# Side-chain changes in a minibinder against a cyclic nucleotide-binding domain

A phenylalanine stands out from a helix of the target, a cyclic nucleotide-binding domain-containing protein, in a stretch where hydrophobic and charged side chains intermingle. That stretch and the loops nearby form the site for an 81-residue helical minibinder. All structures and outcomes described here are predicted by computation, and none has been measured.

Target sequence: MPVRTRDPKVLQLKELPIFASLRVKQLSMMAANLDYAVIEKGQVVMTAGRHNDAFWIILQGRVELTIGGRVGEQLGPGDLFGLPSMFAGRDSTADAVVLTEVEALVASHQQFNVLIGDPEIAIRFKAAVFDRLRDEVYQLTRTSTAGH

Starting binder sequence: MESKKRREILEAFDDIQDFLLSNELFDEFIKIAFKFFSNPDLAAFFAILSGSAFSYLSKDERKELEKKMKKFIKLLKELKQ

Folding the sequences together gives this model.
Amino acid sequence: MPVRTRDPKVLQLKELPIFASLRVKQLSMMAANLDYAVIEKGQVVMTAGRHNDAFWIILQGRVELTIGGRVGEQLGPGDLFGLPSMFAGRDSTADAVVLTEVEALVASHQQFNVLIGDPEIAIRFKAAVFDRLRDEVYQLTRTSTAGH
Amino acid sequence: MESKKRREILEAFDDIQDFLLSNELFDEFIKIAFKFFSNPDLAAFFAILSGSAFSYLSKDERKELEKKMKKFIKLLKELKQ
Repeated sequence: MPVRTRDPKVLQLKELPIFASLRVKQLSMMAANLDYAVIEKGQVVMTAGRHNDAFWIILQGRVELTIGGRVGEQLGPGDLFGLPSMFAGRDSTADAVVLTEVEALVASHQQFNVLIGDPEIAIRFKAAVFDRLRDEVYQLTRTSTAGH
Repeated sequence: MESKKRREILEAFDDIQDFLLSNELFDEFIKIAFKFFSNPDLAAFFAILSGSAFSYLSKDERKELEKKMKKFIKLLKELKQ
């Protein structure tokens, strides 16, 4: 321990597989552009059709994401949400409801713009969006065989 | 056999993803994907991705994207049958 300060957000980010291979300088820049938040159970953090000016990285707890008014999927630690509207500059297409107390790292749209200035961070955010879309494609292949 | 078909479908999706990223089309794809999530009609998804949303692509690039899209949709239809 030669480090004079501790930044728990750097360690929290490094523990997430999507960011674990980033350099310490990159993780420190991310930590400087993310704010720690605690969200009470039952809070609605995104409403479909309404403006969304933030994205979240879940550290602890569960969030239900509902798209198109359908029964949603549950997100947990390591999952991100709110990213599509950051890239597209549009209202949210999803409802997000906090199912338990949630600890998260949160960024505004302005903080998002700083973060994606680093190409390695930007590609990881894009990959997170593609992973969610890929999961939706996977679910389509399952519903074609589900009869139960 | 079903798992092999599922892998083919996911690979076809990955080919679309790689094409869009290599042509810096991610933001446009996200706008189209919003419609897919809100309205999961595969025909509408195909029409949007293969059509006017990417009119700035060259003729050859549009044909390549359409080829990848058609493969993906064909595989999904075969899975349902």

The binder's first helix lies along the target from Phe130 to Thr141, and its second reaches toward Pro84 and Ala88. Each variant is made from the template, the best design so far, and compared with it. Mutations always refer to the binder.

## L79A

Leu79, in the binder's fourth helix, rests against the target's Thr141 and Ser144. With L79A in place, the binder is predicted to underperform the template. Alanine makes no lasting contact, probably because its methyl group cannot span the gap.

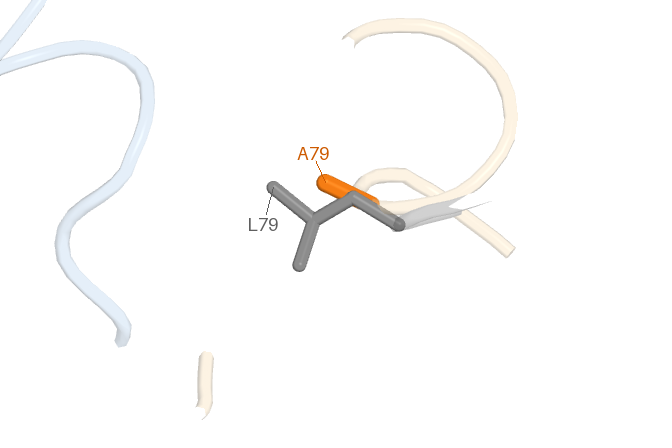
L79A, with the old binder laid onto the new pose, the old side chain gray and the new one orange; target residues, blue in these close-ups, are too distant to be drawn. These views use one predicted model apiece and draw its polar contacts as dashes; the description keeps to bonds found in a majority of the models.

## F26M and L79Y

Binder Phe26, in the second helix, sits among the target's Phe87, Lys126, Val129 and Phe130, while Leu79 meets Thr141 and Ser144. Together the mutations reduce predicted engagement. The variant cannot be placed reliably on the target, and this comparison cannot divide the blame.

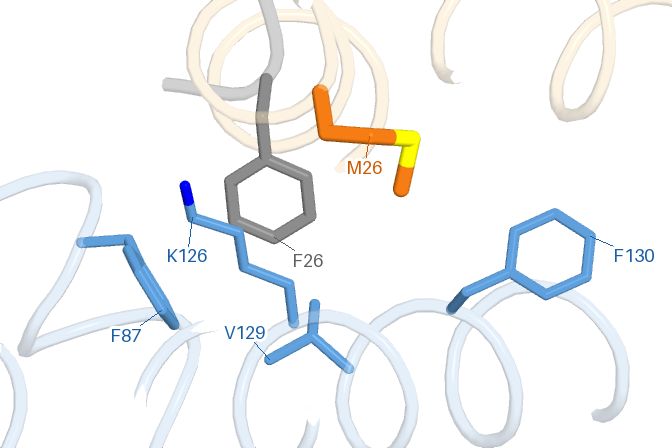
F26M beside target residues Phe87, Lys126, Val129 and Phe130.

## R6I

Arg6, in the binder's first helix, lies against target Tyr138 and Thr141 and hydrogen-bonds to the threonine. The variant's computed affinity comes out about even, and the template stays. Isoleucine retains only Tyr138, while binder Leu79 picks up target Thr145. The hydrogen bond seems dispensable.

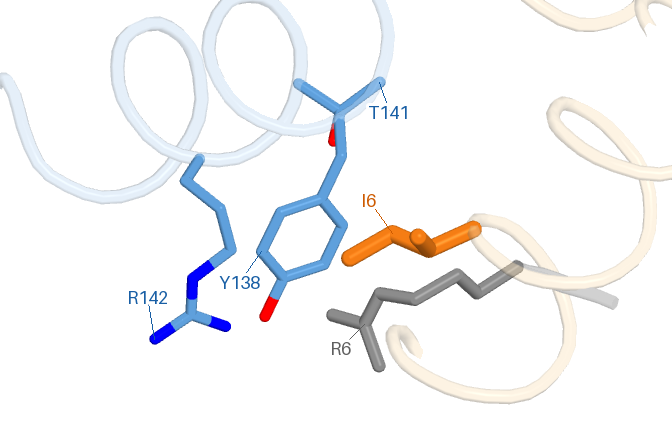
R6I with the target's Tyr138, Thr141 and Arg142.

## I9V and F13K

In the same helix, Ile9 touches target Thr141, and Phe13 nestles among target Phe130, Leu133, Arg134 and Val137. The double mutant is predicted to bind far worse, and its position on the target is uncertain. Forcing a charge into a largely hydrophobic patch is a plausible cause, although the shortening of residue 9 may contribute.

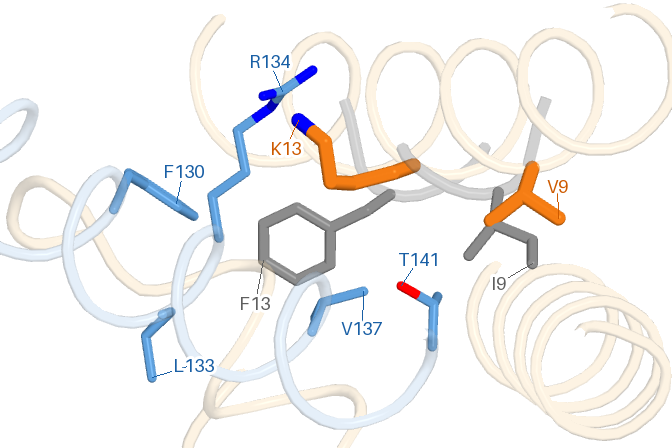
F13K and I9V, laid onto the earlier design's pose, near target Phe130, Leu133, Arg134, Val137 and Thr141.

## F13Y

This mutation adds a hydroxyl to the same Phe13 ring. It leaves modelled binding essentially unchanged and is not kept. Tyrosine loses the target's Phe130 but holds Leu133, Arg134 and Val137, which suggests that a ring of similar width preserves enough of the fit.

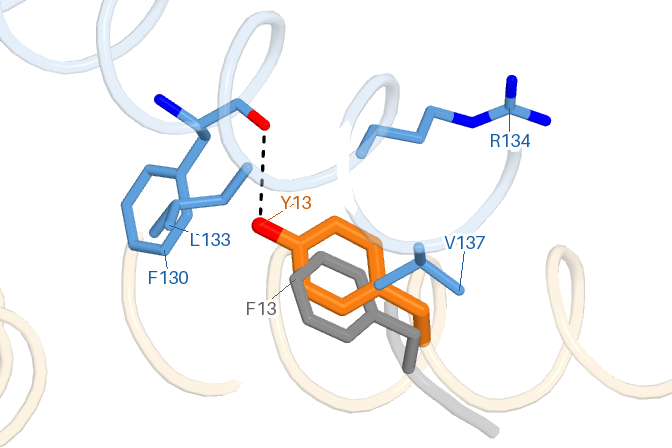
F13Y among target Phe130, Leu133, Arg134 and Val137.

## F26M

Here methionine alone replaces the ring held by target Phe87, Lys126, Val129 and Phe130. The binder is predicted to fall far short of the template, with no dependable binding arrangement. Hydrophobicity is apparently insufficient, as a flexible chain may not fill a space suited to a flat ring.

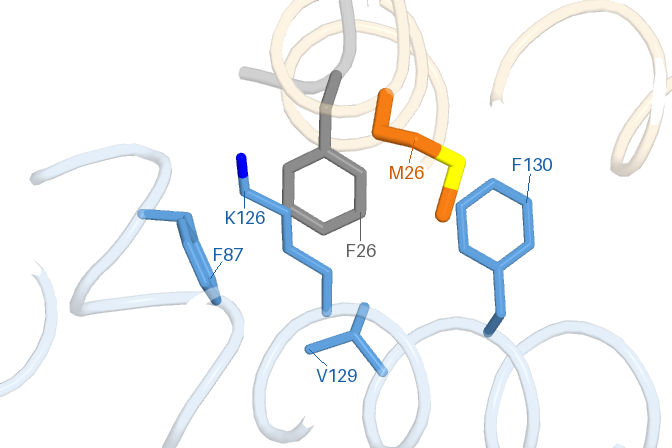
The single mutation F26M with target Phe87, Lys126, Val129 and Phe130.

## F37H

Phe37, in the loop after the binder's second helix, contacts target Leu133 and Glu136. Histidine improves predicted engagement, and this variant becomes the template. The new ring lies against target Thr93 instead. Binder Leu42 now meets Glu136, and binder Met1 reaches Thr141 and Thr145. A smaller, polar ring may suit this partly charged edge of the site.

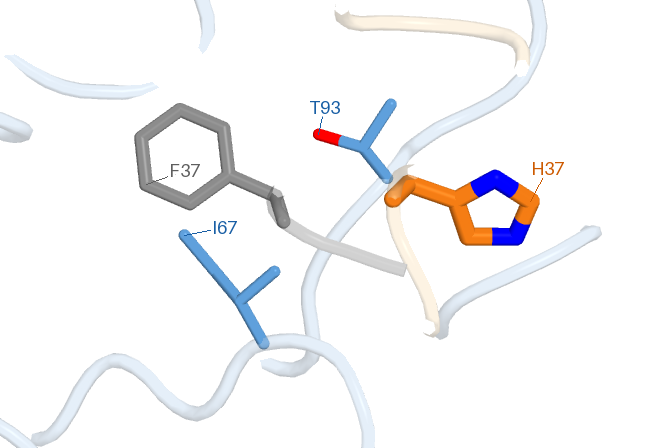
F37H, with the old binder laid onto the new pose, near target Ile67 and Thr93.

## F26W

Tryptophan enlarges the binder's ring amid target Phe87, Lys126, Val129 and Phe130. Computed affinity comes out far behind the template's. No trustworthy complex emerges, and the likeliest reading is that the fused rings are too bulky.

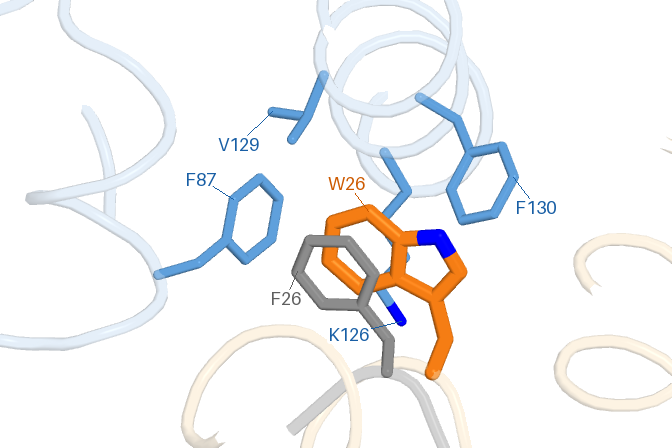
F26W alongside target Phe87, Lys126, Val129 and Phe130.

## A33Y

Ala33, in the binder's second helix, has no persistent target contact in the current template. The tyrosine variant is predicted to bind better and is carried forward. Its ring reaches target Pro84 and Leu133, probably filling hydrophobic space that alanine leaves empty. Binder Met1 loses its recent contacts, which suggests they are not essential.

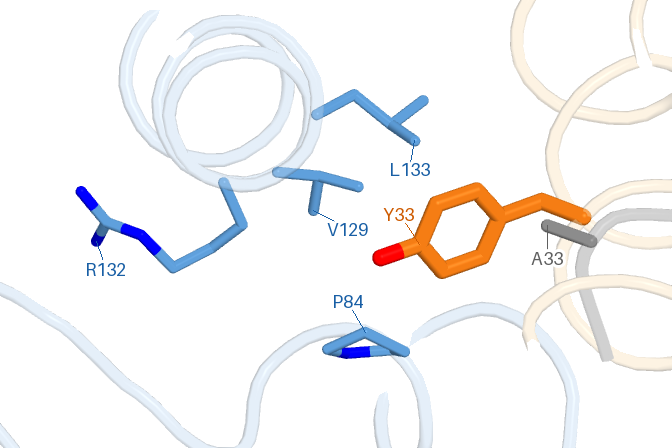
A33Y with target Pro84, Val129, Arg132 and Leu133.

## F13W

The binder's Phe13, bordered by target Phe130, Leu133, Arg134 and Val137, now becomes tryptophan. The change greatly weakens modelled binding. Of those neighbours, only Arg134 and Val137 remain. Binder Asp14 draws against Arg134, but Arg6 loses its hydrogen bond to target Thr141, and binder Phe34 and Leu79 also shed contacts. The wider ring may unseat the helix.

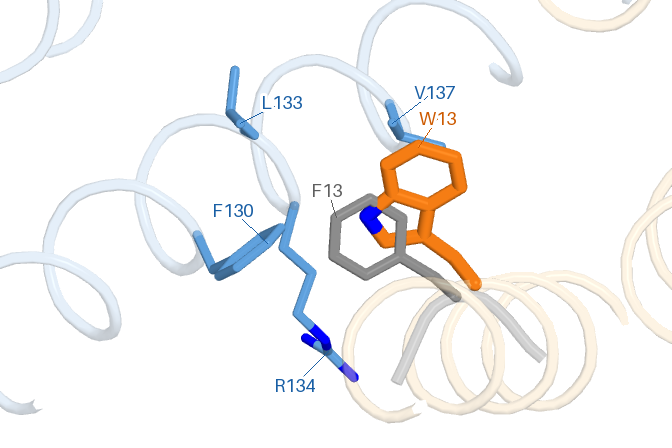
F13W next to target Phe130, Leu133, Arg134 and Val137.

## F26Y

Tyrosine adds only a hydroxyl to binder Phe26, in its place among target Phe87, Lys126, Val129 and Phe130. The variant is predicted to underperform the template by a wide margin, and its placement is unresolved. Taken with methionine and tryptophan, this suggests a close fit with no allowance for a polar tip.

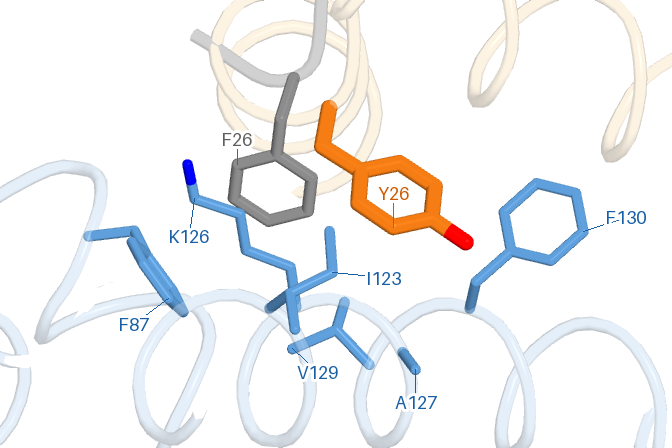
F26Y with target Phe87, Ile123, Lys126, Ala127, Val129 and Phe130.

## F34Y

Phe34, late in the binder's second helix, touches target Pro84, Ala88, Gly89, Asp91 and Thr93. Predicted engagement improves with tyrosine, giving a new template. Tyr34 gives up Pro84 but hydrogen-bonds to the backbone of Asp91. Binder His37 gains hydrogen bonds to target Arg70 and Glu136, and Ile9 regains Thr141, although Phe13 slips from Phe130. The hydroxyl probably succeeds because the target loop offers it a partner.

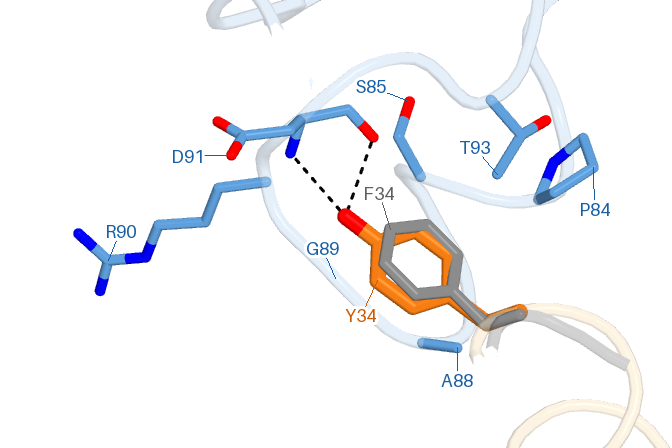
F34Y by target Pro84, Ser85, Ala88, Gly89, Arg90, Asp91 and Thr93.

## D14E

Asp14, in the binder's first helix, forms a salt bridge with target Arg134. The glutamate variant comes out behind in computed affinity. Glu14 only grazes the arginine, while binder Leu10 loses Arg134 and Tyr34 loses its packing against target Asp91. Since the charge is unchanged, the extra methylene probably misplaces the carboxylate.

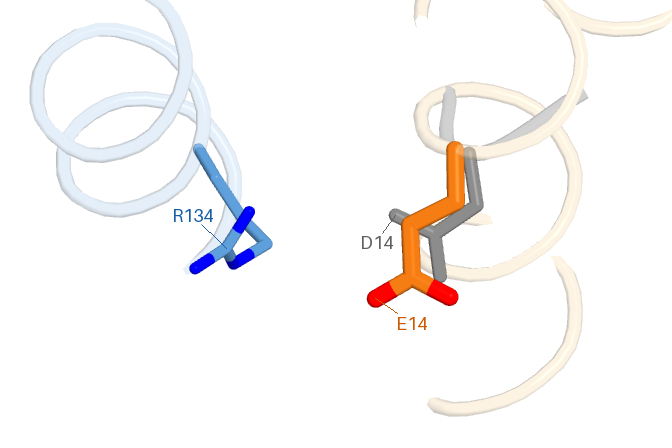
D14E and the target's Arg134.

## K31E

Lys31, in the binder's second helix, has no regular partner on the target. Reversing its charge gives a far worse prediction, even though Glu31 forms a salt bridge with target Arg90. Binder Phe13 regains Phe130, but His37 moves toward Thr93 and loses its hydrogen bonds to target Arg70, as does binder Leu42 its contact with that arginine. The new bridge may pull the binder away from a more valuable arrangement.

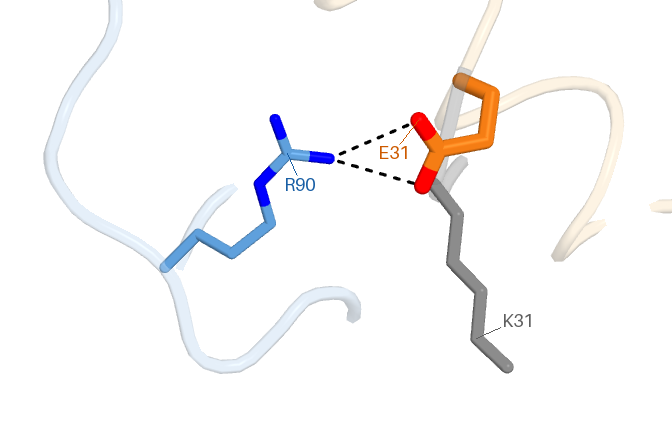
K31E and the target's Arg90.

## S38D

Ser38, in the binder's loop, brushes target Ile67, Gly68 and Arg70. Aspartate sharply weakens modelled binding, and the new side chain merely skims Gly68. Binder Tyr34 gains a hydrogen bond to the backbone of target Ser85, but Ile30 leaves Phe87. His37 again shifts toward Thr93, losing hydrogen bonds to target Arg70 and Glu136. A carboxylate here may disturb the neighbouring histidine's polar network.

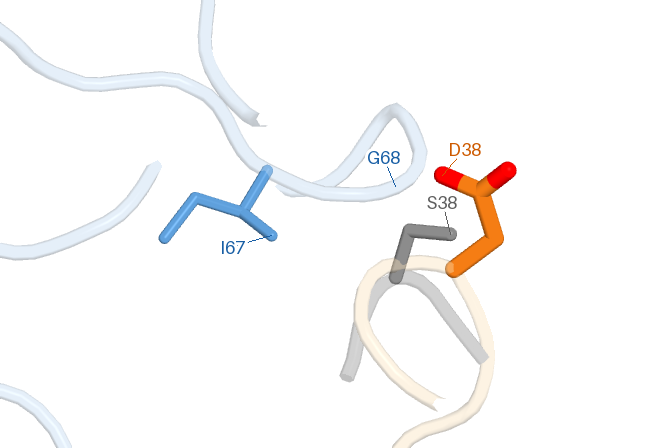
S38D near target Ile67 and Gly68.

## F26K

Lysine replaces the binder ring that contacts target Phe87, Lys126, Val129 and Phe130. The variant is predicted to trail the template badly and settles into no convincing position. Like the other replacements, it presumably misses the shape of phenylalanine, and it also brings a like charge near Lys126.

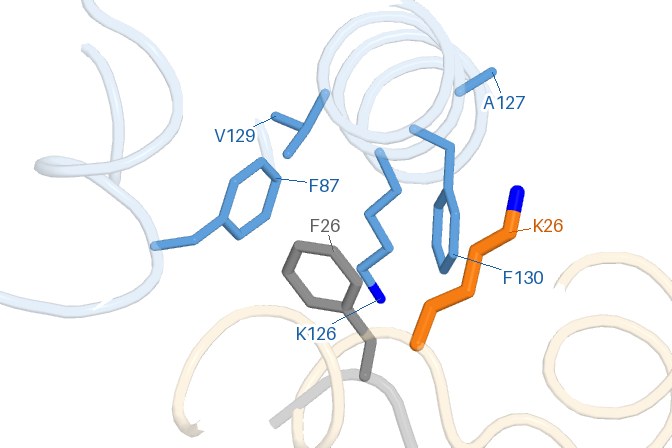
F26K with target Phe87, Lys126, Ala127, Val129 and Phe130.

## R6I and I9L

Binder Arg6 touches target Tyr138 and hydrogen-bonds to Thr141, which binder Ile9 also contacts. The two mutations together improve predicted engagement, and both enter the template. Ile6 lies against Tyr138 and Thr141, while Leu9 turns to Val137. Binder Phe13 recovers Phe130, though Ile30 loses Pro84. Closer hydrophobic packing along the helix is a plausible reason. The earlier neutral result for R6I points toward I9L, but that template was different and I9L is never tested alone.

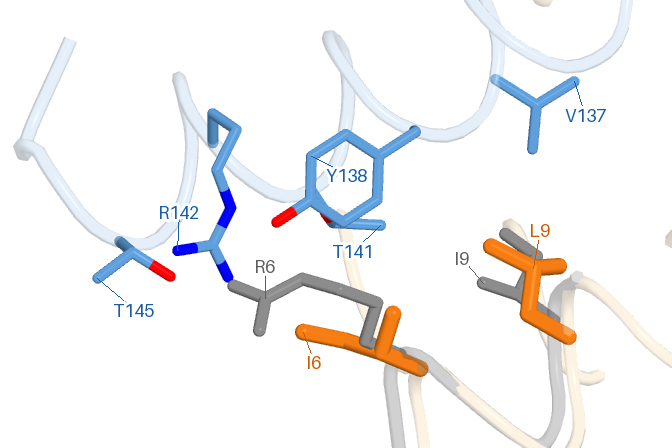
R6I and I9L with target Val137, Tyr138, Thr141, Arg142 and Thr145.

## L76I

Leu76, in the binder's fourth helix, only just reaches target Leu140. Computed affinity comes out about level, so the template stands. Isoleucine makes the same faint contact, and the branching of so peripheral a side chain probably matters little.

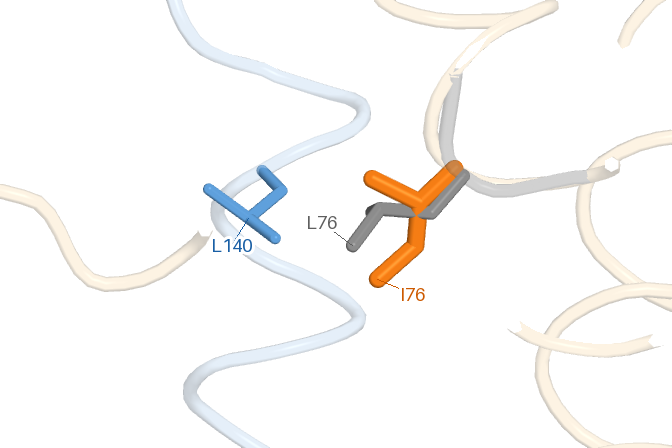
L76I and the target's Leu140.

## The resulting design

The best design carries R6I, I9L, A33Y, F34Y and F37H. It is predicted to bind far better than the starting binder, and its interface is modelled with confidence.

Final binder sequence: MESKKIRELLEAFDDIQDFLLSNELFDEFIKIYYKFHSNPDLAAFFAILSGSAFSYLSKDERKELEKKMKKFIKLLKELKQ

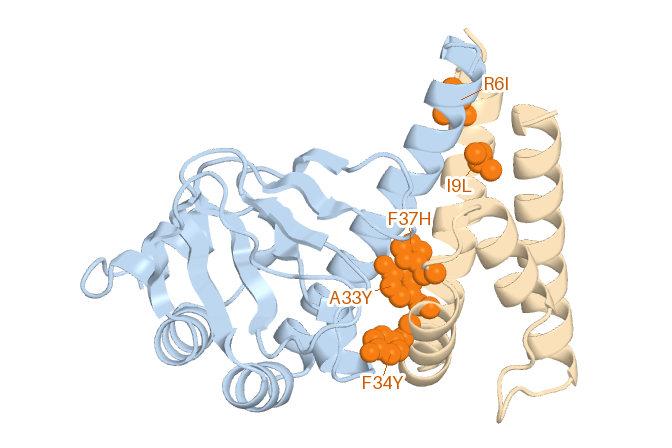
The whole final complex, with the target pale blue, the binder pale orange and the side chains that differ from the start as orange spheres.

## What the predictions favor

The hydrophobic face around target Phe130, Leu133 and Val137 appears to carry the interface. The predictions favor phenylalanine at binder position 26, where methionine, tryptophan, tyrosine and lysine all fare far worse. Position 13 accepts phenylalanine or tyrosine, but not tryptophan. Toward target Tyr138 and Thr141, the favored residues are Ile6 and Leu9 as a pair, with leucine rather than alanine at 79. Tyrosine at 33 extends the packing to target Pro84.

At the margins, the predictions favor precisely placed polar groups: binder Asp14 for target Arg134, Tyr34 for the Asp91 backbone, and His37 between Arg70 and Glu136. They argue against lengthening Asp14 and against glutamate at 31 or aspartate at 38, both of which cost His37 hydrogen bonds. On this target, a new salt bridge is not expected to help if it displaces the contacts around it.